Biochemist: Which surface of the target does the binder cover?

Structural biologist: One face of a helix, with neighboring loop and strand residues, on a DUF4936 domain-containing protein from unclassified Betaproteobacteria. All structures and binding effects here are computed predictions, not measurements.

Biochemist: The target sequence is: MNYYVYYKLDPQAVLVARSRINELFEKIQQQFGVQGRWMRRRDDPTTYMEVYEGVKDETAFEAVMATEGPAVAPNRRLERFVSA

The starting nanobody is: DVQLVESGGGSVQAGGSLRLSCAASGKIFGIDVMGWFRQAPGKEREGVAAGLANGDIKYYADSVKGRFTVSLDNAENTVYLQMNSLKPEDTALYYCAALVLYRDRNGDPIEEVYWGQGTQVTVSS

Predicted starting complex, target first:
């Protein structure tokens, strides 16, 4: 399963979130073997996206996202994608 | 490497003004975000004001809106905090932070947040 998680961060929140996203990516890599990527929307620089591709244990991954994700950002939107 | 140095702190009476500066130095390809945090004795560190380097988007804590102004000088890698109508509750150690872009020895892009050592602001009643 491929996961795309997006939210808005103001500049103050970005300065806090940088270290927290690094910690989250380490946890996801350790538990699921997936390297996260953190991206900012080019045309709206308040919108950020986490990208996680090739996740096998969906139930465990979604539980970790629900528990650990809020440390990075509130009001998270999670989308699931498969190959077309 | 990258260093952030704050200046402009000091003591003022309530209703006074101060201007803080923070300059980033080192091998920097760019700065994406700069901002200010503060910590009063016995309290947790809180965000004060921040902005994107291009100046388009700024954040202010509710407690400082209308009194404080953040501004960035990209040519000097410097952020300023103009503090007006100061109150005793603004007394704190003020830190700057910056999201800095640079490249490591392999040419790989790196983004890191750097913190200054802080500058003391004291507002007496």
């Amino acid at each position: 399963m491929n996961y795309y998680v997006y939210y808005k961060l103001d500049p103050q929140a970005v300065l806090v979130a940088r270290s927290r996203i690094n910690e989250l990516f380490e946890k996801i890599q350790q538990q699921f073997g997936v390297q996260g990527r953190w991206m900012r929307r080019r045309d709206d620089p308040t919108t950020y996206m986490e990208v996680y591709e090739g996740v096998k244990d969906e139930t465990a991954f979604e539980a970790v996202m629900a528990t650990e994700g809020p440390a990075v950002a509130p009001n998270r939107r999670l989308e699931r994608f498969v190959s077309a | 490497d990258v260093q952030l140095v704050e200046s402009g702190g000091g003591s003022v009476q309530a209703g006074g003004s101060l201007r803080l500066s923070c300059a980033a130095s080192g091998k920097i390809f760019g700065i994406d975000v700069m901002g200010w945090f503060r910590q009063a004795p016995g309290k947790e560190r809180e965000g004060v004001a921040a902005g994107l380097a291009n100046g388009d988007i700024k954040y202010y804590a509710d407690s400082v809106k209308g009194r404080f102004t953040v501004s960035l000088d990209n040519a000097e890698n410097t952020v300023y905090l103009q503090m007006n109508s100061l109150k005793p509750e603004d007394t704190a150690l003020y830190y700057c932070a910056a999201l800095v872009l640079y490249r490591d020895r392999n040419g790989d892009p790196i983004e890191e947040v750097y913190w200054g050592q802080g500058t003391q602001v004291t507002v007496s009643s």

Numbering is sequential along each chain, and each trial mutates the best binder so far, the parent sequence. The first combines D32H in CDR1 with I57V in CDR2. What happens?

Structural biologist: Binder Asp32 forms a salt bridge with target Arg40, and Ile57 rests against target Pro11 and Thr46. The pair is predicted to stabilize the complex and carries forward. His32 lies against Arg40 and hydrogen-bonds to target Tyr48, Val57 keeps both contacts, and binder Glu111 switches its salt bridge from target Arg18 to Arg40. Histidine's polar ring may suit this spot, though neither mutation is tested alone.

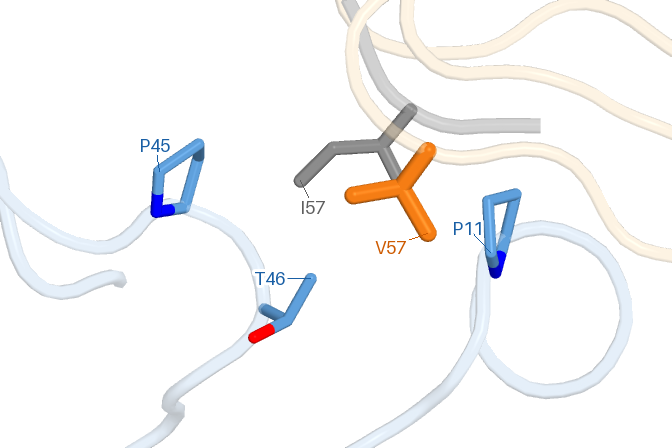
I57V near target Pro11, Pro45 and Thr46, with the old side chain gray, the new one orange and target residues blue. Only one of the repeated predictions is pictured each time, with dashes for its possible hydrogen bonds; the text follows the consensus of the predictions, so the two can differ.

Biochemist: What about L52M in CDR2 with V113D in CDR3?

Structural biologist: Leu52 contacts target Pro11 and Pro45, while Val113 meets target Leu15 and Arg18. Together the mutations are predicted to destabilize the complex greatly. Met52 adds target Thr46, but Asp113 only grazes its partners. A charge beside Leu15 may be costly.

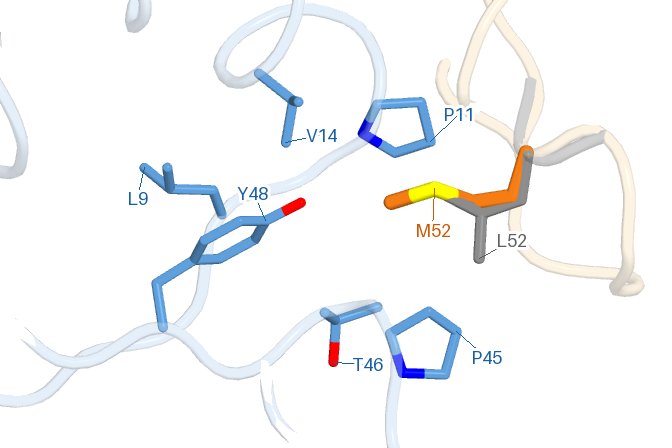
L52M among target Pro11, Pro45 and Thr46.

Biochemist: And G51L in CDR2 with A98E in CDR3?

Structural biologist: Gly51 just brushes target Pro11, as Ala98 does target Leu15. Strong destabilization is predicted, and no reliable binding arrangement emerges. Either larger side chain might crowd the nanobody's own structure.

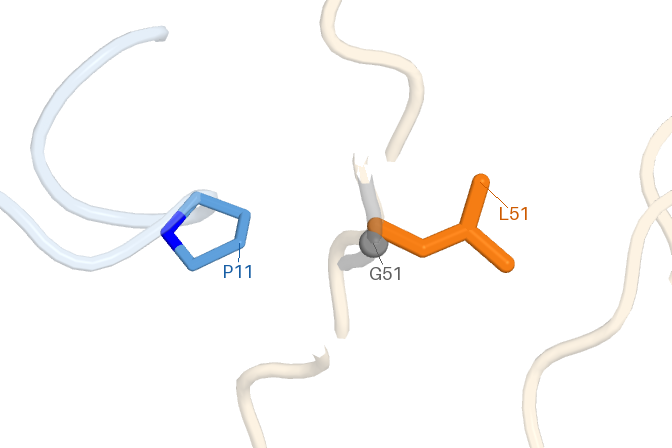
G51L overlaid on the parent pose, beside target Pro11.

Biochemist: How does H32N fare?

Structural biologist: His32 engages target Arg40 and Tyr48. Replacing it is predicted to destabilize the complex severely. Asn32 hardly reaches Arg40 and loses the Tyr48 hydrogen bond, suggesting that polarity cannot replace the ring's reach and shape.

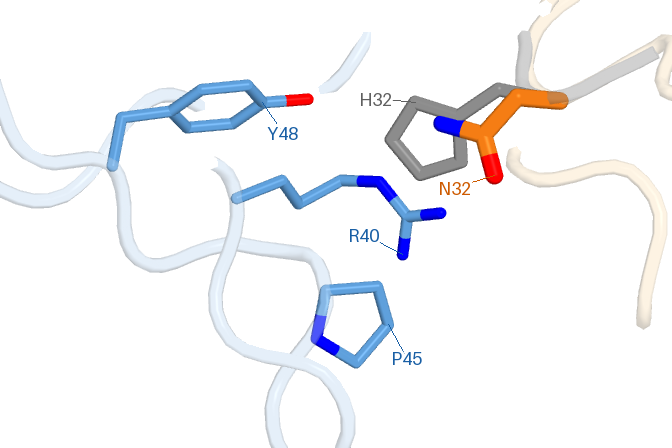
H32N near target Arg40, Pro45 and Tyr48.

Biochemist: What does L52G do?

Structural biologist: It removes the side chain lying against target Pro11 and Pro45, which is predicted to destabilize the complex. Gly52 only skims Pro11. Although binder His32 gains a hydrogen bond to target Arg40, the lost nonpolar contact probably matters more.

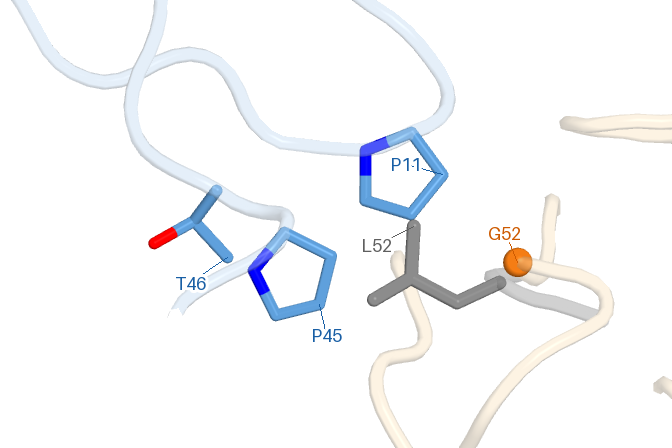
L52G near target Pro11, Pro45 and Thr46.

Biochemist: Take G51R with V113I.

Structural biologist: Gly51 is marginal to target Pro11, and Val113 sits against target Leu15 and Arg18. The prediction is a much less stable complex. Ile113 retains both contacts, Arg51 adds none, and binder His32 shifts its hydrogen bond from target Tyr48 to Arg40. These contacts do little to explain so large a loss.

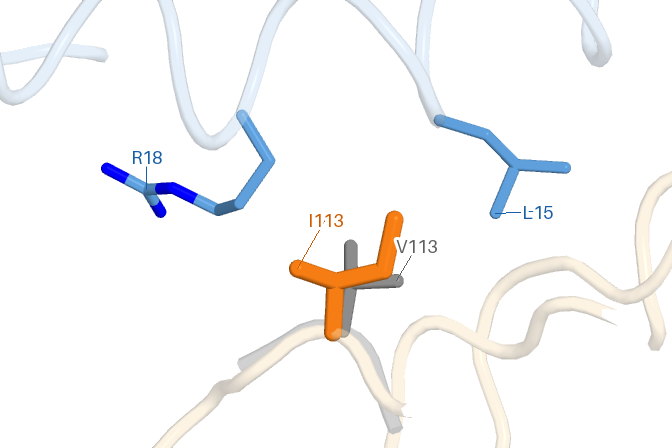
V113I beside target Leu15 and Arg18.

Biochemist: What about L99D and E111S, both in CDR3?

Structural biologist: Leu99 leans on target Arg18, and Glu111 pairs with target Arg40. This combination is predicted to stabilize the complex and joins the parent sequence. Asp99 keeps the Arg18 contact and adds a salt bridge. Ser111 also meets Arg18 and makes a backbone hydrogen bond with target Asn22, while binder His32 now hydrogen-bonds to both Arg40 and Tyr48. Better charge matching around Arg18 plausibly helps, but the mutations' contributions cannot be separated.

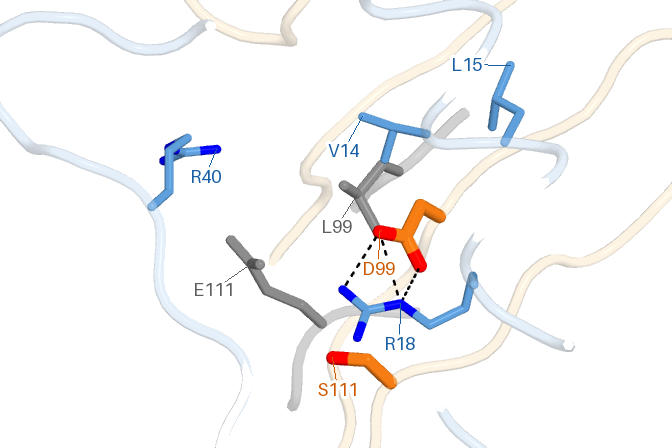
L99D and E111S near target Leu15, Arg18 and Arg40.

Biochemist: And A98P with S111L?

Structural biologist: Ala98 scarcely meets target Leu15, whereas Ser111 contacts target Arg18 and Asn22. The pair is predicted to destabilize the complex sharply, leaving the binder's placement uncertain. Proline may distort the base of CDR3, or leucine may fit poorly at this polar site.

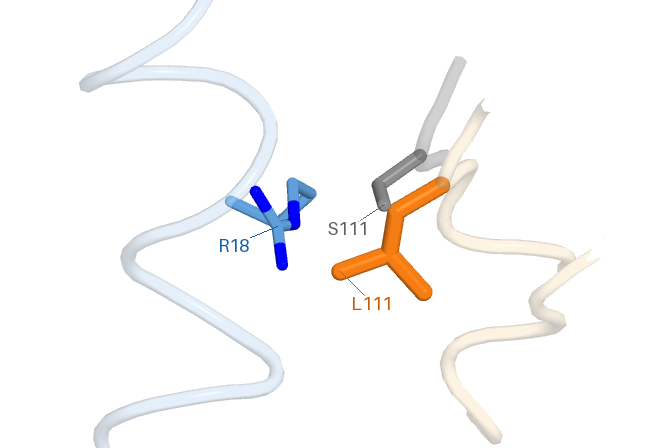
S111L overlaid on the parent pose, beside target Arg18.

Biochemist: How about G35S in CDR1?

Structural biologist: Gly35 makes only glancing contact with target Leu15. Serine is predicted to cause major destabilization, with no dependable model of the complex. There may be no room for even a small polar side chain.

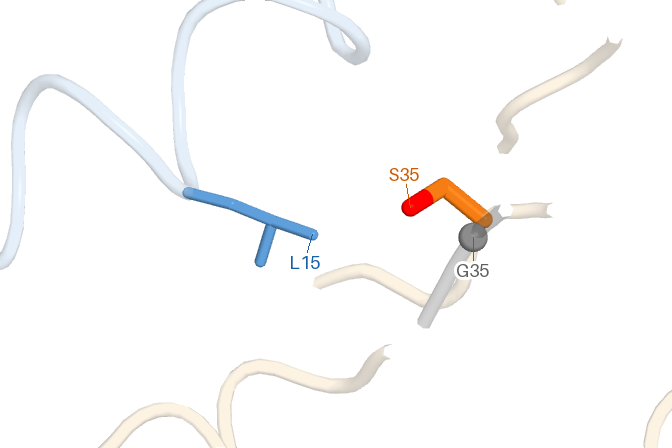
G35S beside target Leu15.

Biochemist: What comes of V113Y?

Structural biologist: Val113 nestles against target Leu15 and Arg18. Tyrosine there is predicted to destabilize the complex heavily, and the binder finds no convincing position. The ring is probably too bulky against the helix.

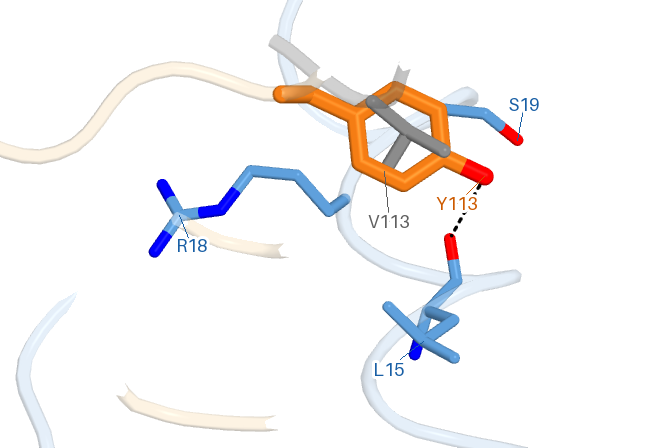
V113Y near target Leu15, Arg18 and Ser19.

Biochemist: Consider H32T with D99V.

Structural biologist: His32 hydrogen-bonds to target Arg40 and Tyr48, and Asp99 pairs with target Arg18. A large drop in stability is predicted, without a trustworthy bound structure. Threonine likely falls short of histidine's partners and valine cannot form a salt bridge, so either could contribute.

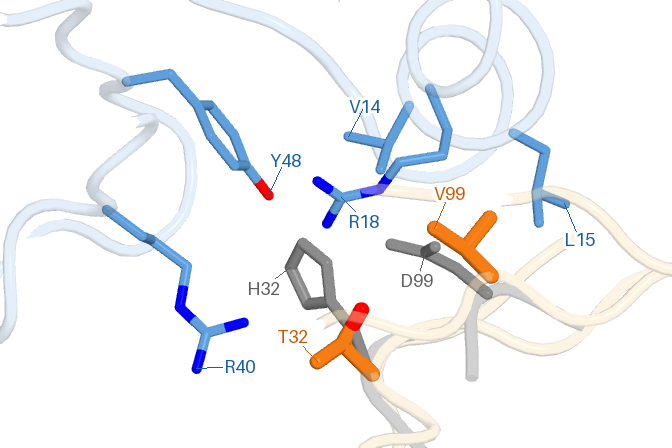
H32T and D99V overlaid on the parent pose, near target Arg18, Arg40 and Tyr48.

Biochemist: And A97Y with D99I, both in CDR3?

Structural biologist: Ala97 touches target Leu15, and Asp99 holds target Arg18. These mutations are predicted to destabilize the complex greatly, leaving its geometry unresolved. Tyrosine may collide with Leu15, while isoleucine gives up the charge pairing.

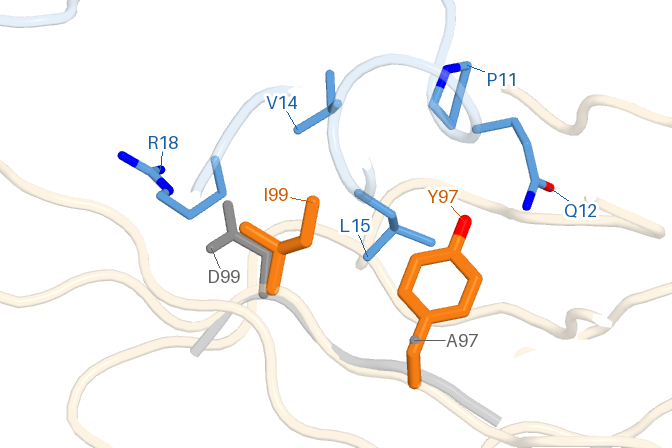
A97Y and D99I overlaid on the parent pose, near target Leu15 and Arg18.

Biochemist: What does L52F do?

Structural biologist: Leu52 lies against target Pro11 and Pro45. Phenylalanine is predicted to leave stability essentially unchanged, so the parent sequence stays. The ring also reaches target Asp10, Val14 and Thr46, but binder His32 loses its Arg40 hydrogen bond and binder Val57 leaves Pro11. Gains and losses may cancel.

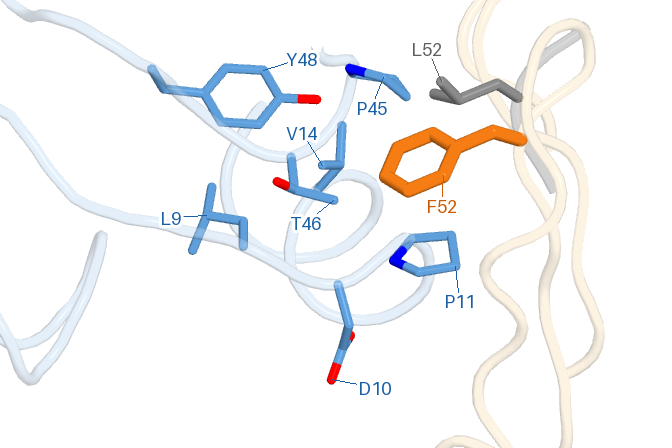
L52F among target Asp10, Pro11, Val14, Pro45 and Thr46.

Biochemist: How about V33F in CDR1?

Structural biologist: Val33 fits against target Pro11, Val14 and Leu15. The mutation is predicted to be strongly destabilizing, and no credible docking results. Phenylalanine probably overfills this nonpolar patch.

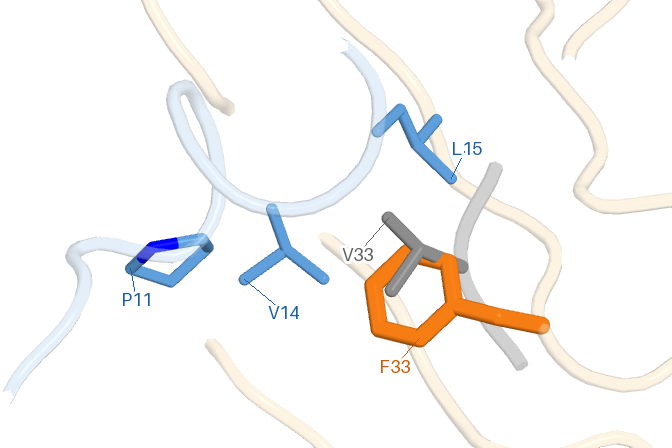
V33F beside target Pro11, Val14 and Leu15.

Biochemist: And V33S with L52H?

Structural biologist: Val33 covers that same patch, and Leu52 contacts the target's two prolines. The complex is predicted to become far less stable. His52 keeps both prolines, but Ser33 barely reaches its neighbors. Binder Asp99 also packs less against target Arg18, and Ser111 loses its bond to target Asn22. Making both positions polar probably weakens the hydrophobic center.

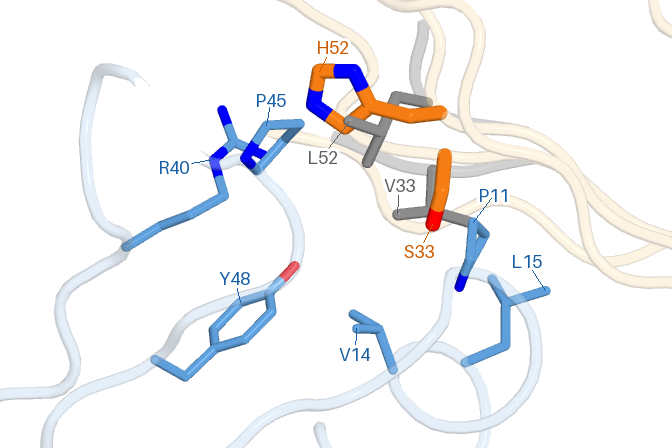
V33S and L52H near target Pro11, Val14, Leu15 and Pro45.

Biochemist: What about G55T in CDR2?

Structural biologist: Gly55 has no consistent contact with the target. Threonine is predicted to stabilize the complex and is kept. It only brushes target Pro45, and binder Leu52 loses contact with Pro11, so contacts do not explain the gain. A less flexible loop is one possibility.

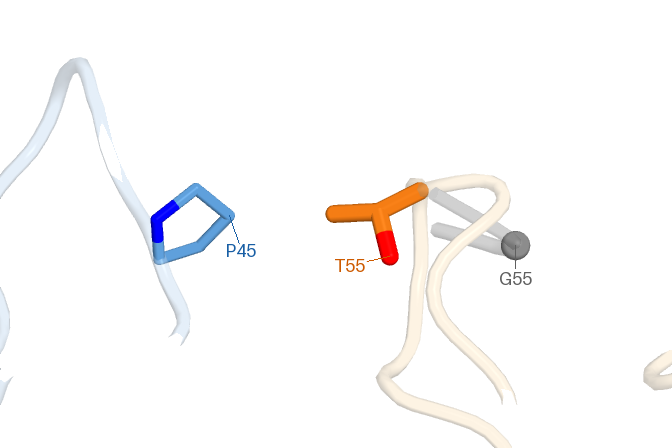
G55T beside target Pro45.

Biochemist: Which design is best overall?

Structural biologist: The one carrying D32H, G55T, I57V, L99D and E111S. It is predicted to form a far more stable complex than the starting nanobody, with a confidently modeled interface.

Its sequence is: DVQLVESGGGSVQAGGSLRLSCAASGKIFGIHVMGWFRQAPGKEREGVAAGLANTDVKYYADSVKGRFTVSLDNAENTVYLQMNSLKPEDTALYYCAADVLYRDRNGDPISEVYWGQGTQVTVSS

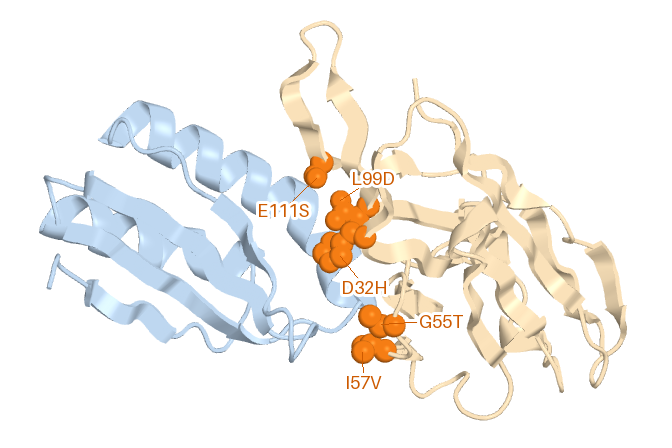
The final complex, with the target pale blue, the binder pale orange and side chains differing from the start as orange spheres.

Biochemist: So what does this target want from a binder?

Structural biologist: The predictions favor compact nonpolar side chains over target Pro11, Val14 and Leu15, supplied by binder Val33, Ala97 and Val113. Binder Phe37, Ala50 and Tyr59, never varied here, surround target Gln12. Binder position 52 favors a sizable hydrophobic residue by target Pro45, with leucine and phenylalanine about equal.

At the polar rim, the predictions favor binder His32 for target Arg40 and Tyr48, and the pairing of acidic Asp99 with small, polar Ser111 for target Arg18 and Asn22. Threonine is preferred to glycine at binder position 55.

They argue against aromatic rings at binder positions 33 and 113, smaller replacements for His32, glycine at 52 and serine at 35. Enlarging Gly51, Ala97 or Ala98 also looks risky, though those mutations appear only in pairs.